A nanobody against the ferritin-like protein Dps

The target is Dps, a DNA-binding ferritin-like protein: MATFVEFISQLHSAKQQSIVWHHQTTCFEVHKTLNNFYDEILGLIDGLVESTSGVYGRPQGYSVQTLKDYVDVQTTYNYFVDLYNYIQTQRAGVYQDTWIQNQIDEVAQLVAETTYLLTLD

The starting nanobody, numbered sequentially rather than by an antibody scheme, is: EVQLVESGGGLVQPGGSLRLSCAASDYLFNLARVGWYRQAPGKGREFVAAIVLYDFTEYADSVKGRFTISRDNSKNTVYLQMNSLRAEDTAVYYCAAKRPEDISRRYWGQGTQVTVSS

The predicted pose of the binder on its target:
């Protein structure tokens, strides 16, 4: 199970990965979908960290994964499907306060919507 | 690879209902997207409804509130419940699907005719 800081670090990694792919893709639909994702996920990360820090203290030990260059829409789609599964399997190791888990639901919803938008043509 | 078979089309009066079925050769939870499209004579195919991973649904504005898409994984079938049918709903309805392994490719069924006429 992920610790809170590991969980947040994964979301930061997804944000940065989305920005890089947004700049590199030649597909306008992917370009716009990724733009929406990294704009929205930033606010959700901020809300999670700030609200939990008031109760549990400021997290230490953030990390960011190595960023990959854009390949194609299939690779991007697979990334977000894997991210959704990561969130849903790892959230049990994060703080169990219902209002924290509700915020994680918003993250999961955003990721799921992103996978949906990537299947549009 | 993926075969889709539509059924349930027919002739119905305005205000009536029909339920379309789409049986898939692949397990439904192995499909990234299953949707319904329709094509009236002389027009292009237009989107009607879709169900995607995690059971998110989407509807065209013209059918919201009247049509409901659902799936039954045990029967490997996606349904389109069409209520309050109108003459402008007359079209051939096609089921389409995408596999998670290649979301750039869409697989089509043969289509089923829906005719709304008094």
């Amino acid at each position: 199970m992920a610790t809170f800081v590991e969980f947040i670090s994964q979301l930061h990694s997804a944000k940065q990965q989305s920005i890089v792919w947004h700049h590199q893709t030649t597909c306008f639909e992917v370009h716009k979908t990724l733009n929406n994702f990294y704009d929205e996920i930033l606010g959700l990360i901020d809300g999670l960290v700030e609200s939990t820090s008031g109760v549990y203290g400021r997290p230490q030990g953030y990390s960011v994964q190595t960023l990959k260059d854009y390949v194609d829409v299939q690779t991007t789609y697979n990334y977000f499907v894997d991210l959704y599964n990561y969130i849903q399997t790892q959230r049990a190791g994060v703080y169990q306060d219902t209002w924290i888990q509700n915020q994680i639901d918003e993250v999961a919803q955003l990721v799921a919507e992103t996978t949906y938008l990537l299947t549009l043509d | 690879e993926v075969q889709l078979v539509e059924s349930g089309g027919g002739l119905v009066q305005p205000g009536g209902s029909l339920r379309l079925s789409c049986a898939a050769s692949d397990y439904l939870f192995n499909l990234a997207r299953v949707g319904w499209y329709r094509q009236a004579p002389g027009k292009g195919r237009e989107f009607v409804a879709a169900i995607v991973l995690y059971d998110f649904t989407e509807y065209a504005d013209s059918v919201k509130g009247r049509f409901t898409i659902s799936r039954d994984n045990s029967k490997n079938t996606v349904y389109l419940q069409m209520n309050s049918l109108r003459a402008e709903d007359t079209a051939v309805y096609y089921c389409a699907a995408k596999r998670p392994e290649d979301i750039s490719r869409r697989y089509w069924g043969q289509g089923t005719q829906v005719t709304v006429s008094s």

All complex structures here are predicted, and effects on binding are inferred from them rather than measured.

1. The first design carries Y54G+E58D in the nanobody's CDR2, and predicted binding is greatly improved. Y54 lay against target Y84 and A112, whereas glycine only grazes Y84. The shorter D58 keeps both the hydrogen bond and the packing with target Y116. Binder L53 now reaches target V81 and Y84, and binder A32 meets Y77, though binder D102 loses its backbone hydrogen bond to Q74. Removing the ring may let neighbouring residues settle against the helices, but neither edit is tested alone. This design becomes the template, the best so far and the base for further edits.

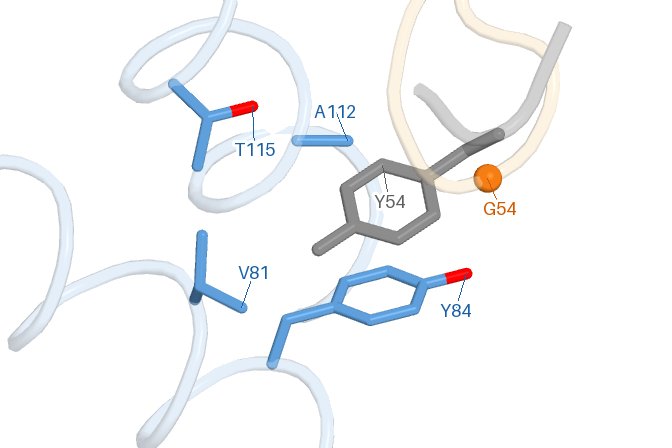
Y54G beside target V81, Y84, A112 and T115, with the old side chain in gray, the new residue in orange and the target in blue. Dashes in these pictures mark polar contacts in a single prediction; the discussion ignores those that don't recur across predictions.

2. With D58W, computed binding goes down sharply. Tryptophan lies against target E113 and Y116 but gives up the hydrogen bond that aspartate made to Y116. Binder F56 also leaves those residues for target Y84. The large ring probably displaces its neighbour while sacrificing a useful polar contact.

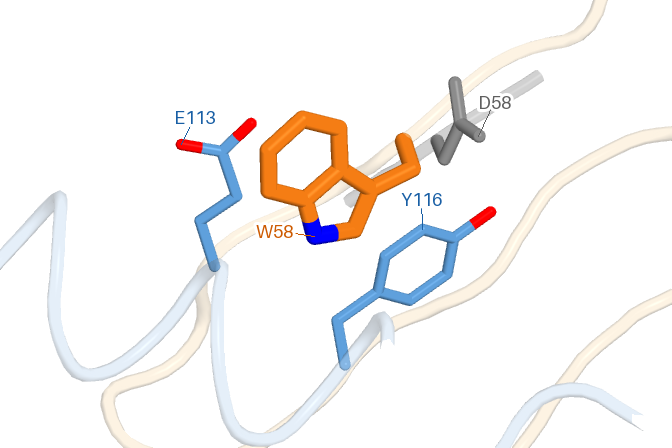
D58W with target E113 and Y116.

3. E101D, in CDR3, leaves predicted binding essentially unchanged. Either acid only brushes target Q74, so shortening the side chain while keeping its charge alters little at the interface. The template stays as it is.

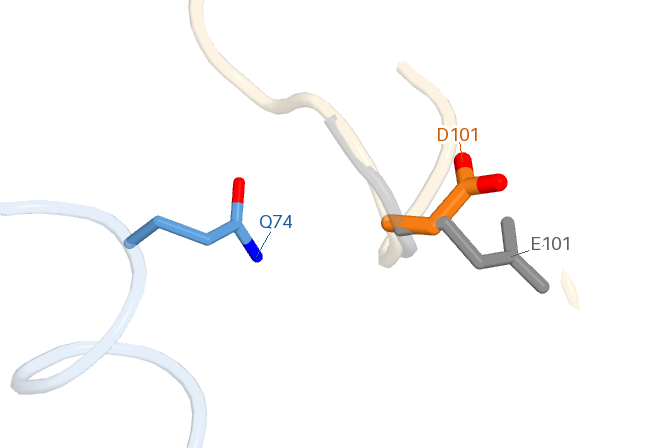
D101 in place of the binder's glutamate, near target Q74.

4. The CDR3 pair K98R+E101I is expected to hurt badly. The complex cannot be placed reliably, so there are no new contacts to interpret. In the template, K98 forms a salt bridge with target D121 and a hydrogen bond to the T119 backbone, while E101 skims Q74. Arginine's broader head may not fit the lysine's site, but the hydrophobic replacement at 101 could equally be responsible.

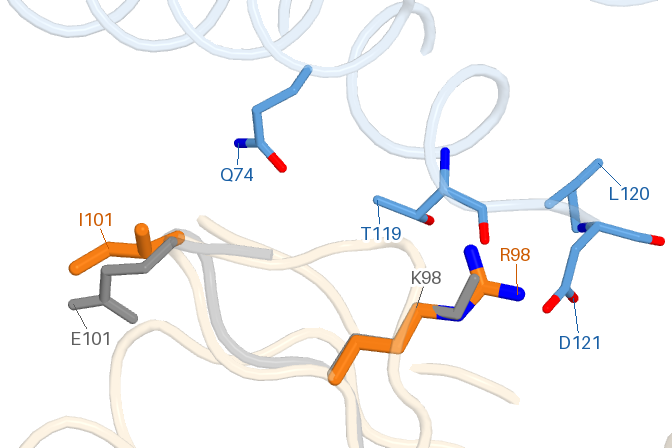
K98R+E101I superimposed on the template's pose, with target Q74, T119, L120 and D121.

5. Predicted binding is much reduced by F56M in CDR2. Phenylalanine covers target A112, E113 and Y116. Methionine retains E113 and Y116 but not A112, and a new contact between binder L53 and target T115 does not compensate. Both side chains are hydrophobic, so a slender, flexible chain may simply be a poor shape for this helix surface.

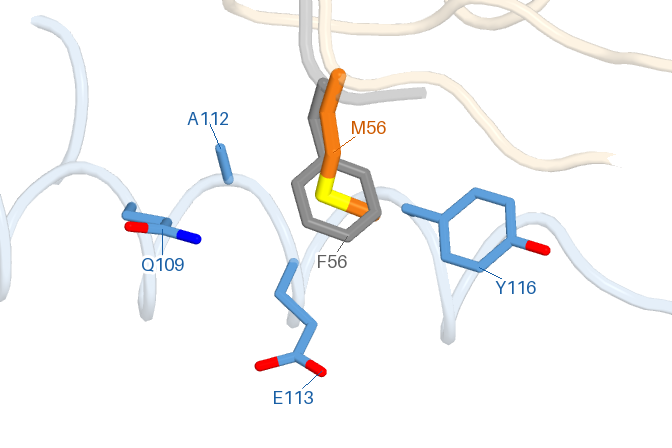
F56M among target Q109, A112, E113 and Y116.

6. V52N, also in CDR2, brings a large fall in computed binding. Asparagine still rests against target Y116, as valine did, and makes a hydrogen bond to T119, while binder R33 loses its own to that threonine. An amide sheltered beside an aromatic ring may cost more in lost hydration than the new bond repays.

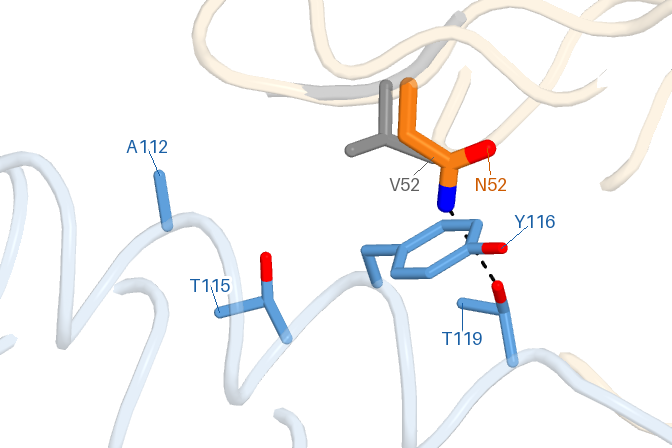
V52N with target A112, T115, Y116 and T119.

7. At the same position, V52A is expected to help. Alanine keeps the contact with target Y116, binder A50 joins it there, and binder L53 reaches T115. The smaller side chain seems to let this part of CDR2 sit closer. The hydrogen bond from binder R33 to target T119 disappears here too, which suggests that it is dispensable and was not the main problem with asparagine. This design becomes the template.

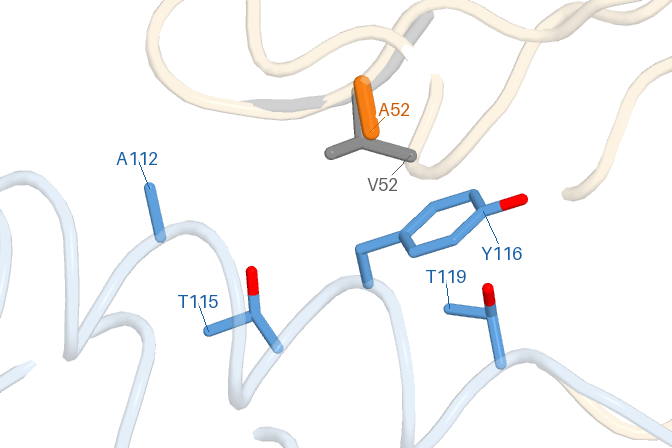
V52A with target A112, T115, Y116 and T119.

8. E101D is tried on the new template, and predicted binding stays about level. As before, both acids make only glancing contact with target Q74, and the change in CDR2 has not made their length matter. E101 is retained.

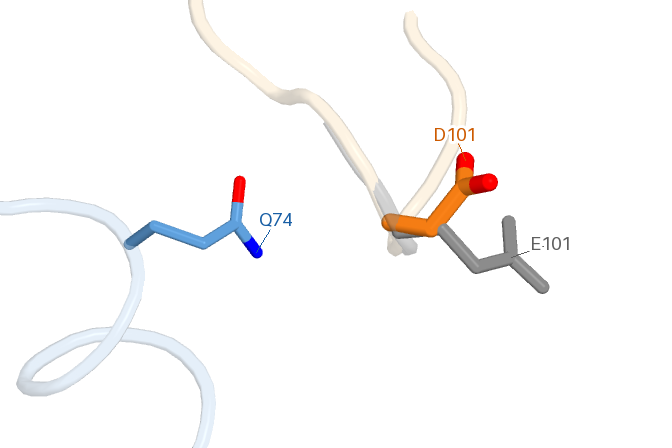
The binder's E101D edit next to target Q74.

9. Combining L53V+F56L in CDR2 lowers computed binding steeply. L53 spanned target V81, Y84 and T115, but the shorter valine reaches only Y84. Leucine at 56 keeps E113 and Y116 and adds A112, while binder I103 loses touch with target T119. Lost reach at 53 is a plausible cause, although the effects of the paired edits cannot be separated.

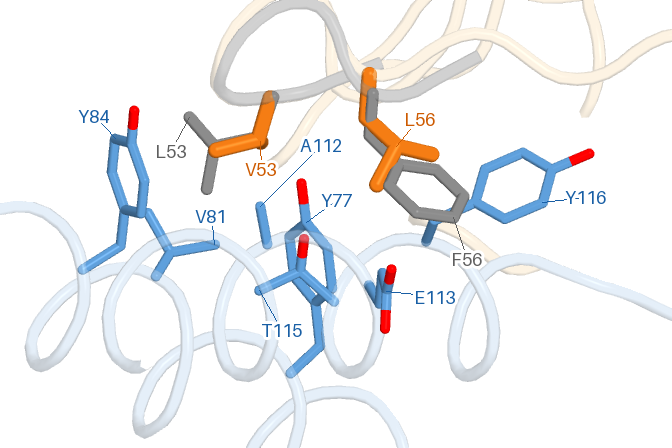
L53V+F56L with target Y77, V81, Y84, A112, E113, T115 and Y116.

10. D102L, in CDR3, is expected to hurt. Aspartate and leucine alike sit at the fringe of target Q74, so the contacts do not explain the loss. Leucine may be left exposed to water, or the aspartate may help to shape the loop.

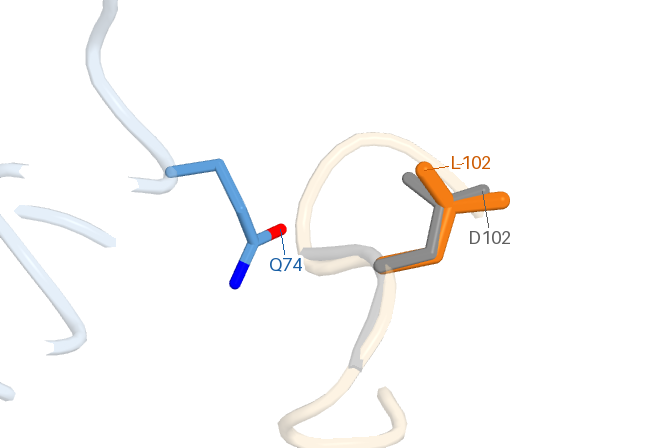
D102L near target Q74.

11. When I103K is introduced in CDR3, predicted binding is greatly reduced. No dependable arrangement of the complex emerges. In the template, I103 nestles against target V73, Y77 and T119, and its backbone forms a hydrogen bond to Q74. A charged lysine is probably ill suited to this largely nonpolar patch, where it would have to shed water with no acid to pair with.

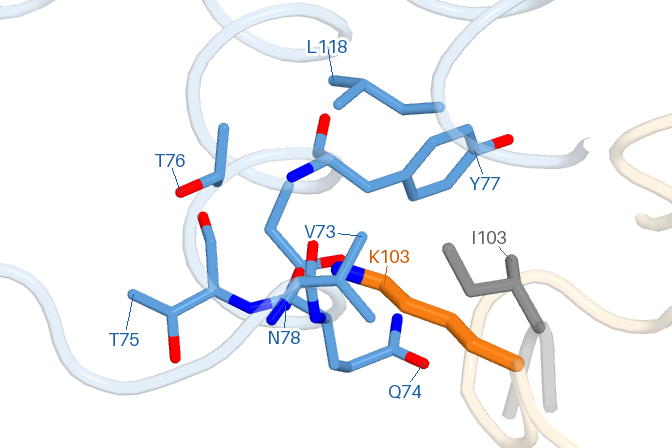
I103K overlaid on the template's pose, with target V73, Q74, T75, T76, Y77, N78 and L118.

12. Computed binding goes far down with E101Y. Tyrosine brushes target N78 as well as Q74 but gains no firm contact, and this small difference hardly accounts for the result. Since aspartate is tolerated here, the position may prefer an acid or dislike bulky, less polar groups. That would also fit design 4.

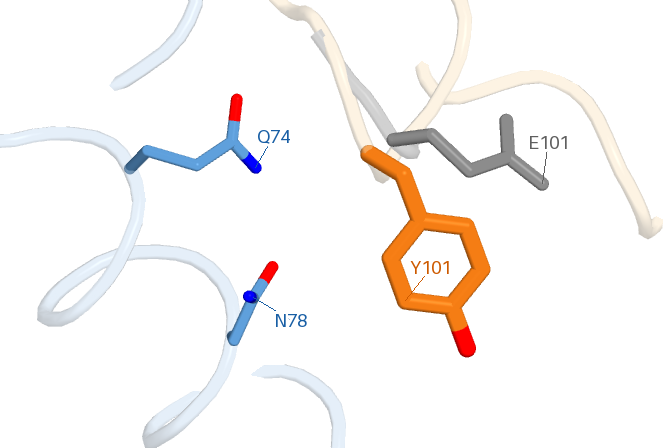
E101Y with target Q74 and N78.

13. The single edit L53T reduces predicted binding. Like valine in design 9, threonine keeps target Y84 but loses V81 and T115. Leucine's longer nonpolar side chain appears to be what bridges the helix bearing V81 and Y84 and the helix bearing T115.

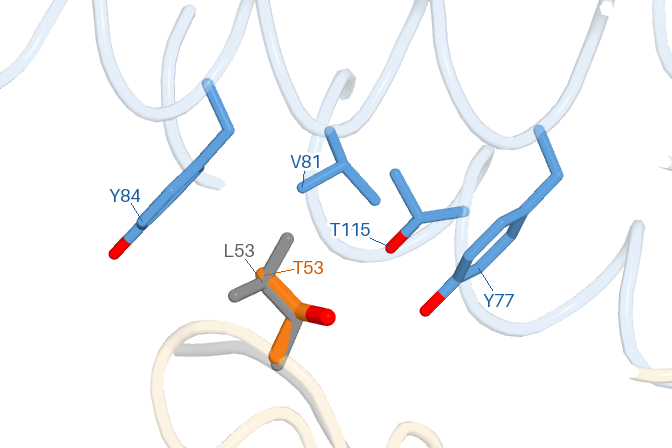
L53T among target Y77, V81, Y84 and T115.

14. L53E+P100R, changing CDR2 and CDR3 together, is expected to hurt. Glutamate at 53 also holds only target Y84, giving up V81 and T115. Arginine at 100 preserves proline's backbone hydrogen bond to target Q74 and adds contact with Y77. The pattern at 53 matches the other replacements of leucine, but the arginine's own effect remains unknown.

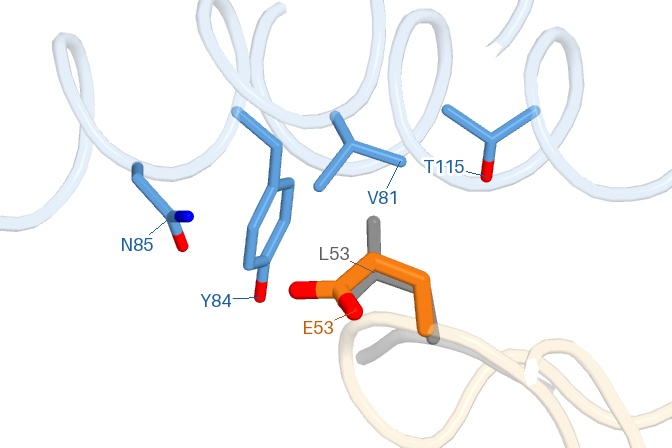
The L53E edit with target V81, Y84, N85 and T115.

15. I103M sends computed binding sharply down. Methionine touches target V73, Y77 and T119 as isoleucine does, yet the backbone hydrogen bond to Q74 is gone. Nonpolar character alone is therefore unlikely to be enough. Isoleucine's branched, less flexible side chain may hold the loop where that bond can form.

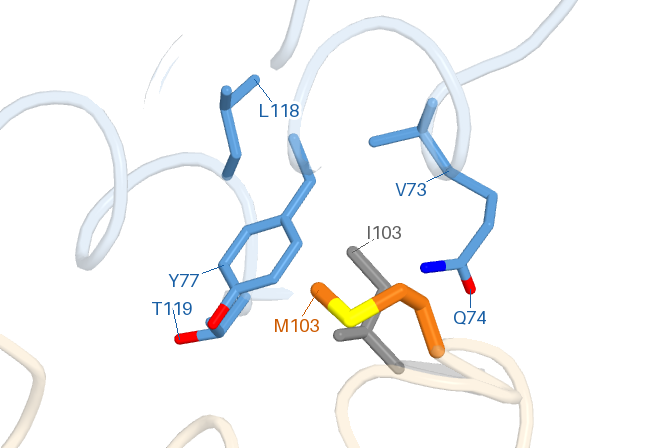
I103M with target V73, Q74, Y77, L118 and T119.

16. With A52Y, predicted binding is about the same. Tyrosine extends beyond target Y116 to A112 and E113, and binder L53 gains A112. Meanwhile binder F56 leaves E113 and Y116 for target Q109. The new ring seems mostly to take over its neighbour's surface, so position 52 can accept bulk without profiting from it. The template keeps alanine.

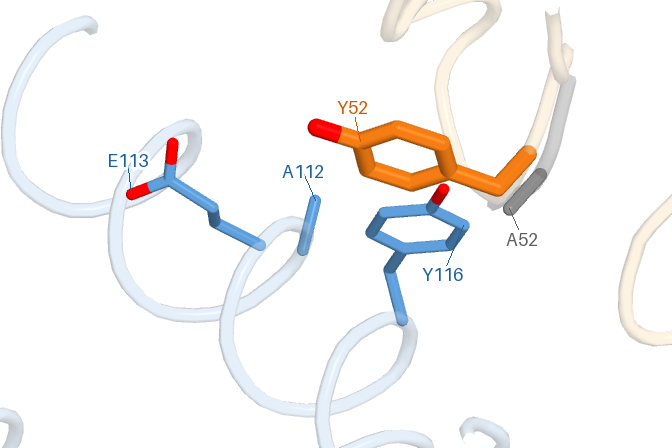
A52Y against target A112, E113 and Y116.

17. F56I makes no appreciable difference to computed binding. Isoleucine keeps the phenylalanine's contacts with target E113 and Y116 and adds A112, while binder R33 parts from Y116. An aromatic ring appears unnecessary here. Set beside the methionine result on an earlier template, this suggests that a firmly shaped hydrophobic group is what counts. F56 is retained.

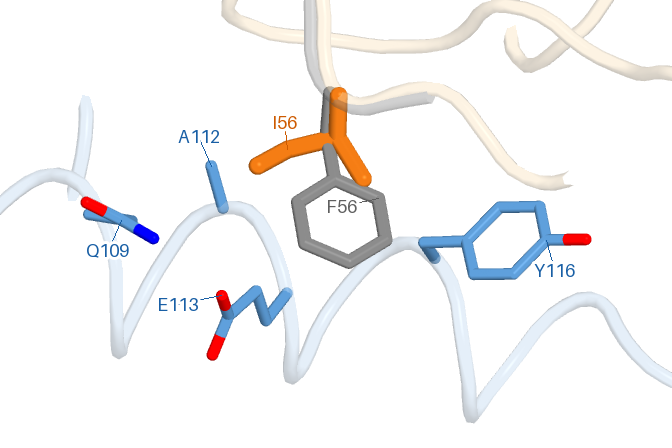
F56I with target Q109, A112, E113 and Y116.

18. Predicted binding is improved by R33A in CDR1. Arginine, having lost its hydrogen bond to target T119 in design 7, was resting against Y116, and alanine merely grazes T119. No added contact explains the gain. Removing a long charged side chain with no salt bridge to the target may relieve crowding or lower the cost of excluding water. This design becomes the template.

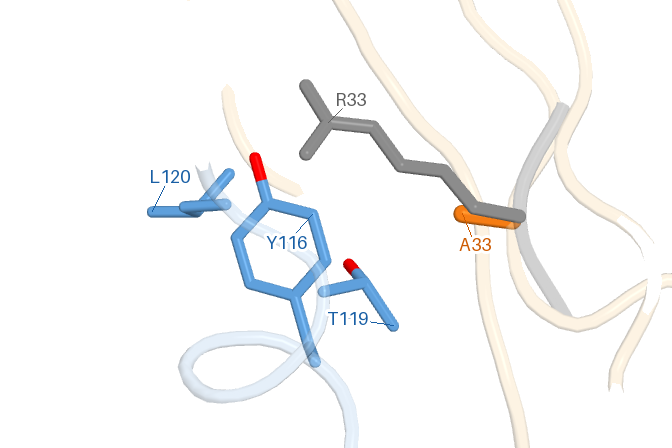
R33A with target Y116, T119 and L120.

19. Tried on this template, D58W is expected to hurt severely. Tryptophan still lies against target Y116 but lacks aspartate's hydrogen bond to it, and binder F56 gains A112 to no avail. This time F56 is not driven off its contacts, so the missing hydrogen bond is the likelier common cause of the losses here and in design 2.

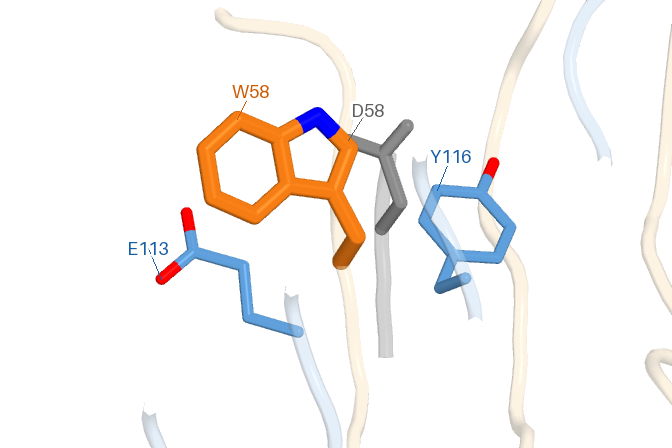
The binder's D58W edit beside target E113 and Y116.

The best design overall is design 18, carrying R33A+V52A+Y54G+E58D. Its interface is modelled with confidence, and its predicted binding is far better than that of the starting nanobody. Its sequence is: EVQLVESGGGLVQPGGSLRLSCAASDYLFNLAAVGWYRQAPGKGREFVAAIALGDFTDYADSVKGRFTISRDNSKNTVYLQMNSLRAEDTAVYYCAAKRPEDISRRYWGQGTQVTVSS

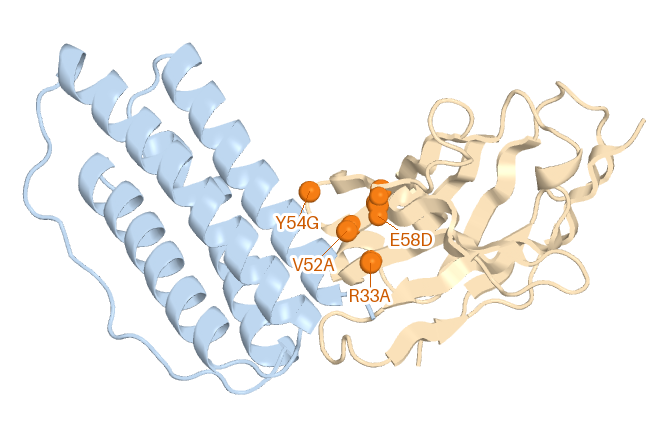
The whole final complex, with the target in pale blue, the binder in pale orange and the side chains that differ from the start as orange spheres.

The predictions favor a binder that lays nonpolar side chains along the Dps helices and secures them with polar contacts. In CDR2, leucine at 53 spans target V81, Y84 and T115, and phenylalanine or isoleucine at 56 covers E113 and Y116. Target Y116 also receives binder A50 and A52, along with a hydrogen bond from the aspartate at 58. Target Y77 is met by binder A32, P100 and I103. Isoleucine is the favored residue at 103, where it also contacts target V73 and T119 and, like P100, bonds to Q74 through its backbone. Binder K98 and R106 supply positive charge for target D121, and K98 also bonds to the T119 backbone, though neither is tested alone.

Around these contacts, the predictions favor small residues: alanine at 33 and 52, and glycine at 54 in combination with D58. Tyrosine at 52 is tolerated but adds nothing. Acids are best kept at 101 and 102, despite their slight contact with the target. The choices to avoid are asparagine at 52, shorter or polar residues at 53, methionine at 56 or 103, tryptophan at 58, lysine at 103, and bulky, less polar residues at 101 or 102.